Client: The target is a DUF4376 domain-containing protein from Paraburkholderia, possibly a single domain of it: MTDYLNYTDVRNPVWADAGQRSIACLVKFAAFADYLPFTAMRDDPHAHGGEIFEACAAGTYGPVEQYVAPLLTPRDQYAAAIAQGIDVTCVATPALNATYGVSDADVSGISAEAQFVALYKAFTNGADTLPWPDADGQLHEFPDTETFMAFSKAAAQYASVCRQALAALQAGHPATFPSNVVML

The starting design is a 63-residue minibinder: MSLQERVEKVSAMRRELRAAKKQDPDLRPSSEDIDELIDQHLDDEDDEEDREFFKKMLEAYFQ

How does it sit on the target?

Consultant: All the structures and binding effects we discuss are computed predictions, not measurements. The binder uses its first and third helices. Along helix 1, L3 and V7 rest against target M183, with V7 also against T89. Binder S11 hydrogen-bonds to target D87 and touches V181. Then come the binder's arginines: R14 hydrogen-bonds to target T89 and the V88 backbone, while R15 and R18 form salt bridges with target D87 and D136, respectively.

On helix 3, F53 and M57 cover target V91, M57 and A60 meet target P94, and Y61 lies against target A98.

Client: Say we engineer K56E and Y61P into the binder. Gain, loss, or no real change in binding?

Consultant: A large predicted gain. Both mutations are in helix 3. Where K56 only grazes target P94, E56 settles against it, and P61 rests on target N97 instead of the tyrosine's partner, A98. The backbone of binder M57 also gains a hydrogen bond to N97. Replacing a bulky ring with proline may let the helix end fit closer, but neither mutation can be credited alone. This candidate becomes the parent sequence, on which further mutations are made.

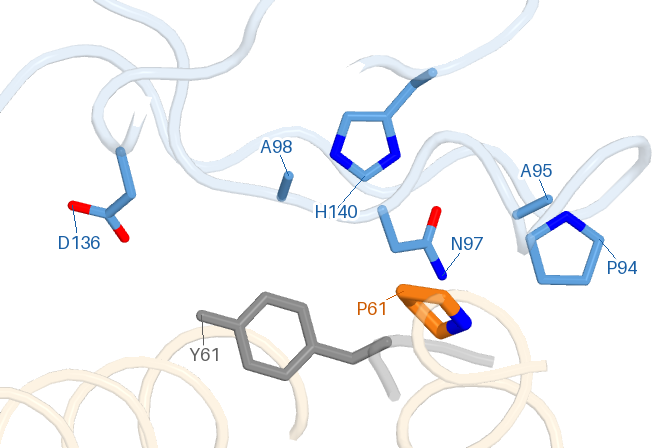
Y61P near target P94, N97 and A98, with the old side chain gray, the new one orange and target residues blue. Only one of the repeated predictions is pictured each time, with dashes for its possible hydrogen bonds; the text goes by what most predictions agree on, which may be fewer bonds.

Client: Is the K22R candidate a stronger binder?

Consultant: No, it is predicted to bind about as well. This helix 1 position is at the edge of the interface, where lysine and arginine alike just brush target D136. The charge is preserved and the contact stays marginal, which probably explains the tie. The parent sequence keeps K22.

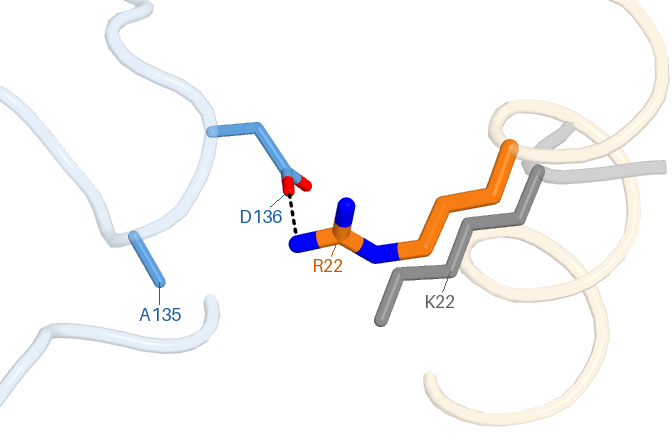
Binder mutation K22R with target A135 and D136.

Client: Is the candidate with V7S and A60L an improvement over the parent sequence?

Consultant: No, it is a big step backward in the predictions. In the parent, V7 on helix 1 fits against target T89 and M183, and A60 on helix 3 against target P94. The candidate cannot be placed reliably on the target, so its contacts are unknown. Serine may give up nonpolar packing and leucine may crowd P94, but this pair doesn't separate the effects. Neither is kept.

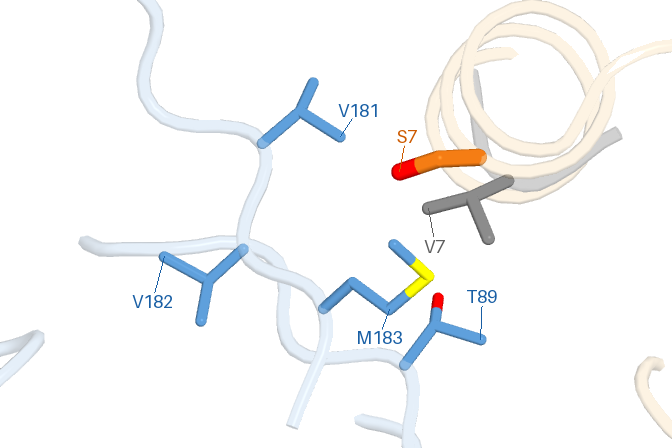
V7S, laid onto the parent's pose, with target T89, V181 and M183.

Client: Does M57Q do anything to binding at all?

Consultant: Yes, it strengthens predicted binding. Methionine at this helix 3 position lies against target V91 and P94. Glutamine keeps the P94 contact and the bond from its own backbone to target N97, then adds side-chain hydrogen bonds to N97 and the V91 backbone. Binder R14 also picks up a bond to the target's A98 backbone. An amide can both donate and accept hydrogen bonds, so it likely satisfies polar groups in these target loops that methionine cannot. Q57 joins the parent sequence.

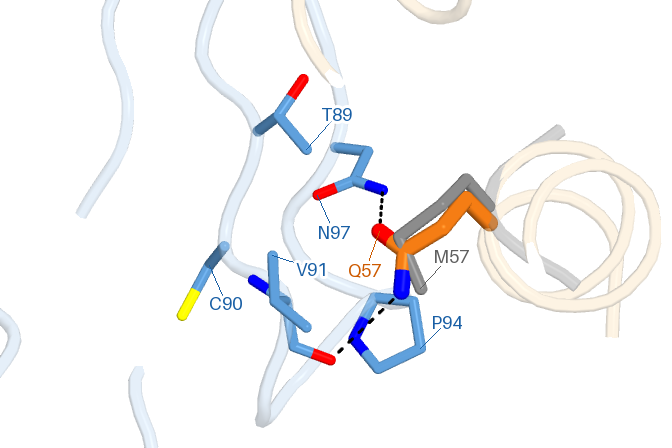
Binder mutation M57Q among target V91, P94 and N97.

Client: Would swapping the parent sequence for the A60R candidate improve our hit?

Consultant: No, a major predicted setback. Arginine touches target P94 just as alanine does, so the contacts alone don't explain it. Perhaps a small side chain lets helix 3 approach closely, while a long, charged one is hard to accommodate. A60 stays.

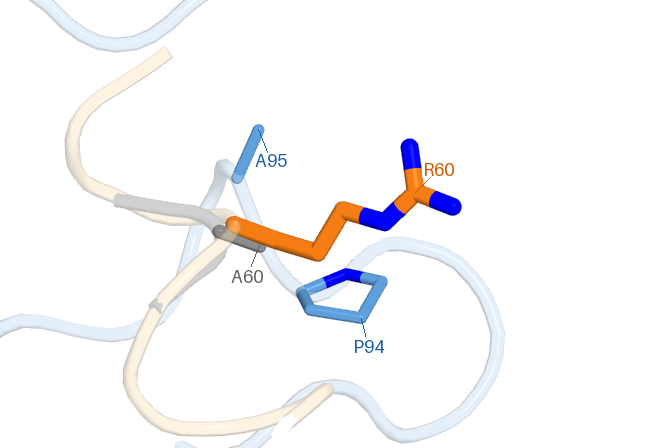
Binder mutation A60R beside target P94 and A95.

Client: Say we introduce S11A and F53L. Gain, loss, or no real change?

Consultant: A predicted loss. On helix 1, A11 still touches target V181 but lacks the hydroxyl that bonds to target D87. On helix 3, L53 hardly reaches target V91, which the larger phenylalanine covers. Binder Q57 now leans on V91, apparently without making up the difference. Either mutation could be responsible, and both are dropped.

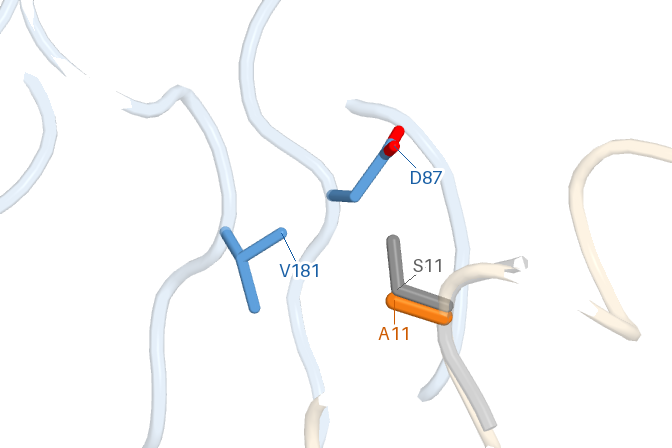
Binder mutation S11A with target D87 and V181.

Client: Is the candidate with A60L alone a stronger binder?

Consultant: No, it is predicted to be much weaker. Leucine still meets target P94, so no lost contact accounts for this. Since a nonpolar and a charged replacement both fare badly, size is the likelier problem. It also suggests that A60L could have been enough to hurt the earlier pairing with V7S. The parent sequence retains alanine.

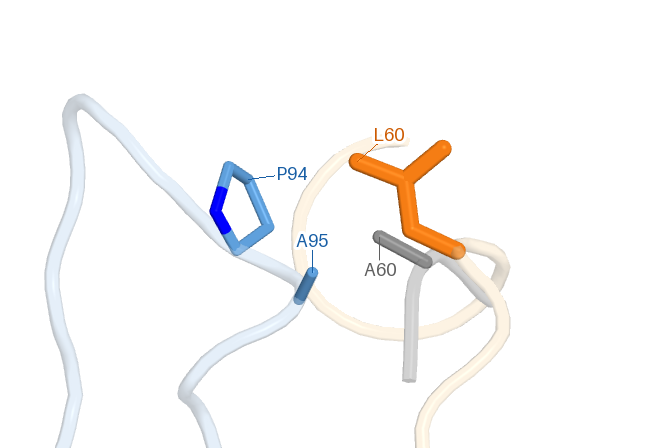
Binder mutation A60L beside target P94 and A95.

Client: Is the candidate with K22R and D47S an improvement over the parent sequence?

Consultant: No, its computed binding is on par. R22, like lysine, only skims target D136. Binder position 47 is in a loop and makes no lasting contact with the target as either aspartate or serine. The interface seems to notice neither mutation, and neither is carried forward.

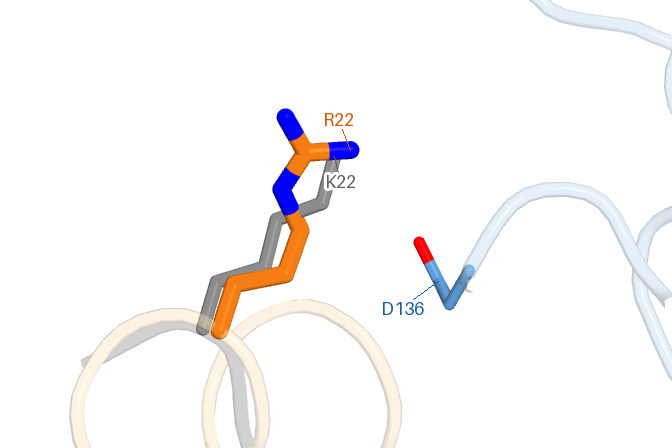
Binder mutation K22R near target D136.

Client: Do V7E and K21R together do anything to binding?

Consultant: Yes, they sharply weaken it in the predictions, leaving no trustworthy bound arrangement. Both are on helix 1, where the parent's K21 has no stable target contact and V7 sits against target T89 and M183. I suspect V7E, because burying a charge against methionine and threonine is usually costly and K21R is conservative, but it isn't isolated here. The parent sequence stands.

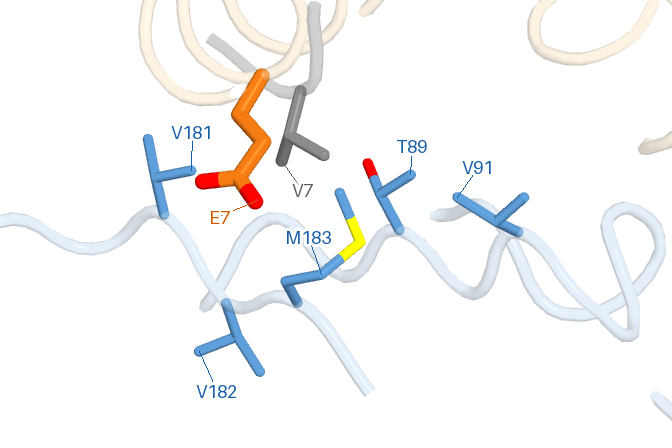
Binder mutation V7E with target T89, V181 and M183.

Client: Would swapping the parent sequence for the K22E candidate improve our hit?

Consultant: No, a predicted setback. Lysine's glancing contact with target D136 disappears. Losing so little contact is unlikely to be the whole cause; more plausibly, a negative charge is unwelcome near that aspartate. K22 remains.

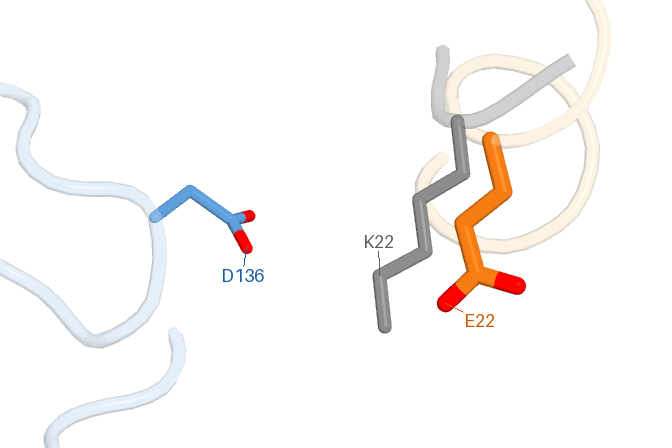
Binder mutation K22E near target D136.

Client: Say we build in V10I and E56D. Gain, loss, or no real change?

Consultant: A loss in modelled binding. On helix 1, isoleucine presses against target T89, which valine only grazes. On helix 3, E56 has just a light touch on target P94 in the current parent, and so does D56. These contacts don't explain the decline. Isoleucine might crowd the target strand, or aspartate, a poorer helix former than glutamate, might unsettle helix 3. Neither is adopted.

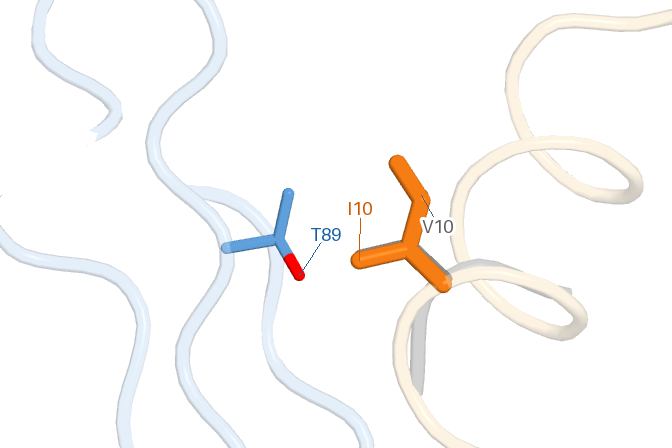
Binder mutation V10I beside target T89.

Client: Is the Q57R candidate a stronger binder?

Consultant: No, it is expected to be far weaker, and its position on the target becomes uncertain. Glutamine bonds to target N97 and the V91 backbone while resting on P94. Arginine is longer and charged, and its side chain donates hydrogen bonds without accepting them, so it probably cannot reproduce that fit. The parent sequence keeps Q57.

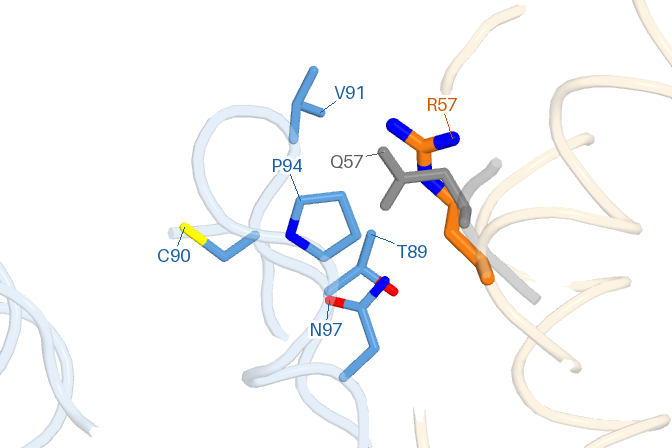
Binder mutation Q57R among target V91, P94 and N97.

Client: Is the candidate with E56I and Q57W an improvement over the parent sequence?

Consultant: No, a long step backward in predicted binding. No dependable complex emerges, so I can only reason from the parent. There E56 merely brushes target P94, whereas Q57 is bonded to the target loops. Tryptophan removes the amide and adds a large, rigid ring, making it the likelier culprit, though E56I may contribute. Both are left behind.

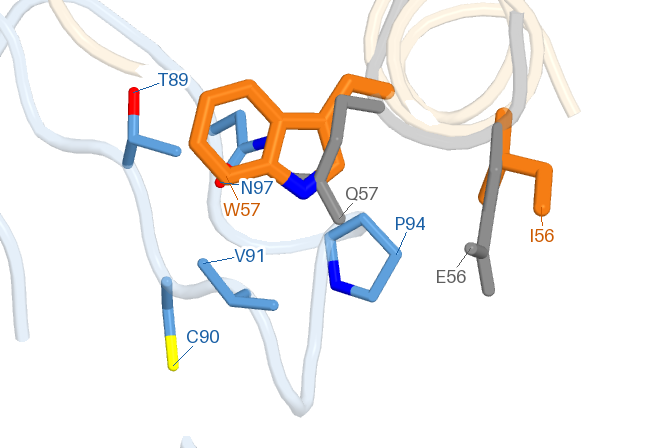
Q57W and E56I, laid onto the parent's pose, with target V91, P94 and N97.

Client: Does K22I do anything to binding at all?

Consultant: Not really, it is predicted to be neutral. Isoleucine gives up the faint contact with target D136 at no evident cost. With lysine, arginine and isoleucine all comparable, this position doesn't seem to need a positive charge, which supports repulsion as the trouble with glutamate. The parent sequence is unchanged.

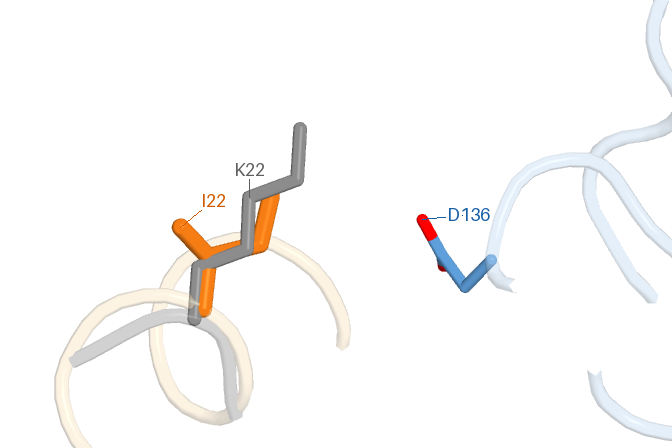
Binder mutation K22I near target D136.

Client: Would swapping the parent sequence for the R15L candidate improve our hit?

Consultant: No, the predictions make it a lateral change. In the parent, R15 on helix 1 has a salt bridge to target D87 and a hydrogen bond to target N180. Leucine simply rests against D87. Meanwhile, binder R14 takes up a salt bridge with D87 and releases the target's V88 backbone. That neighbor may be compensating, so a conspicuous salt bridge need not make a residue essential. R15 is retained.

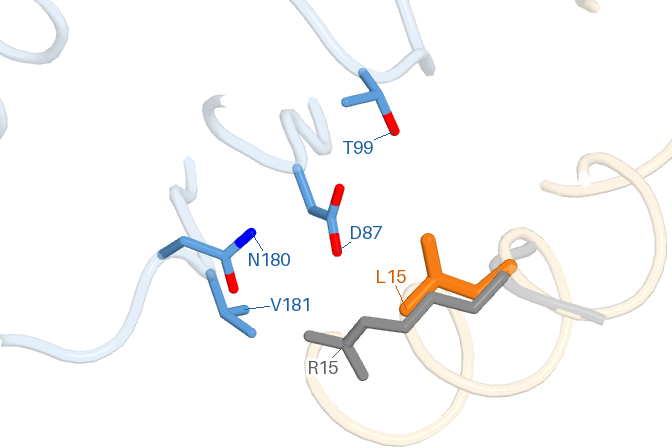
Binder mutation R15L with target D87, N180 and V181.

Client: Say we engineer in R14K and R18E. Gain, loss, or no real change?

Consultant: A large predicted loss, with no convincing placement on the target. In the parent's helix 1, R14 bonds to the backbones of target V88 and A98 and lies along N97 and A98, while R18 rests on target T99 and pairs with D136. Lysine keeps the charge but lacks arginine's broad hydrogen-bonding group, and glutamate would face D136 with a like charge. Either could do the damage, and neither is kept.

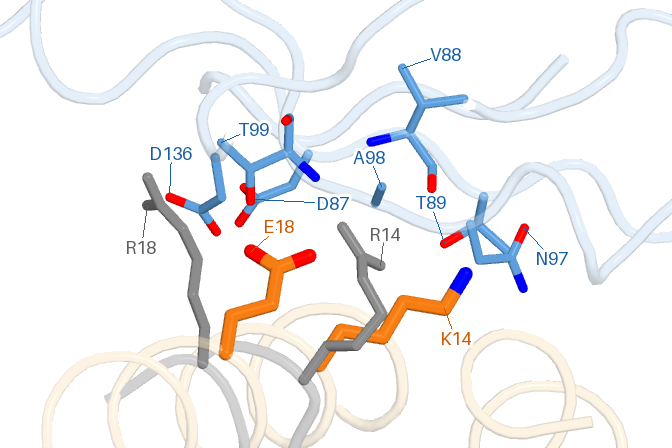
R14K and R18E, laid onto the parent's pose, with target V88, A98, T99 and D136.

Client: Which design comes out best overall?

Consultant: The one carrying K56E, M57Q and Y61P. It is predicted to bind far better than the starting design, and its interface is modelled with confidence. Its sequence is: MSLQERVEKVSAMRRELRAAKKQDPDLRPSSEDIDELIDQHLDDEDDEEDREFFKEQLEAPFQ

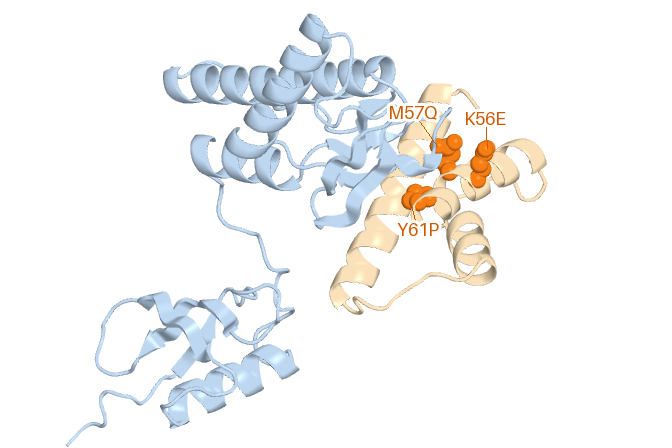
The final complex, with the target pale blue, the binder pale orange and the side chains that differ from the start as orange spheres.

Client: So what does this target want from a binder?

Consultant: On helix 1, the predictions favor nonpolar L3 and V7 against target M183, followed by polar partners: S11 for target D87, R14 for the target's V88 and A98 backbones, and R18 for target D136. That evidence comes from contacts and paired mutations, so individual contributions remain uncertain.

On helix 3, they favor glutamine at 57 to bond with target N97 and the V91 backbone, and a small alanine at 60 against target P94. Single mutations support both. They also favor E56 and P61 as a pair, and probably an aromatic F53 over target V91.

Binder position 15 tolerates leucine, and 22 accepts arginine or isoleucine. For predicted binding, avoid bulk at 57 or 60, negative charge at 22, changing R14 and R18 together, and probably a polar or charged side chain at 7.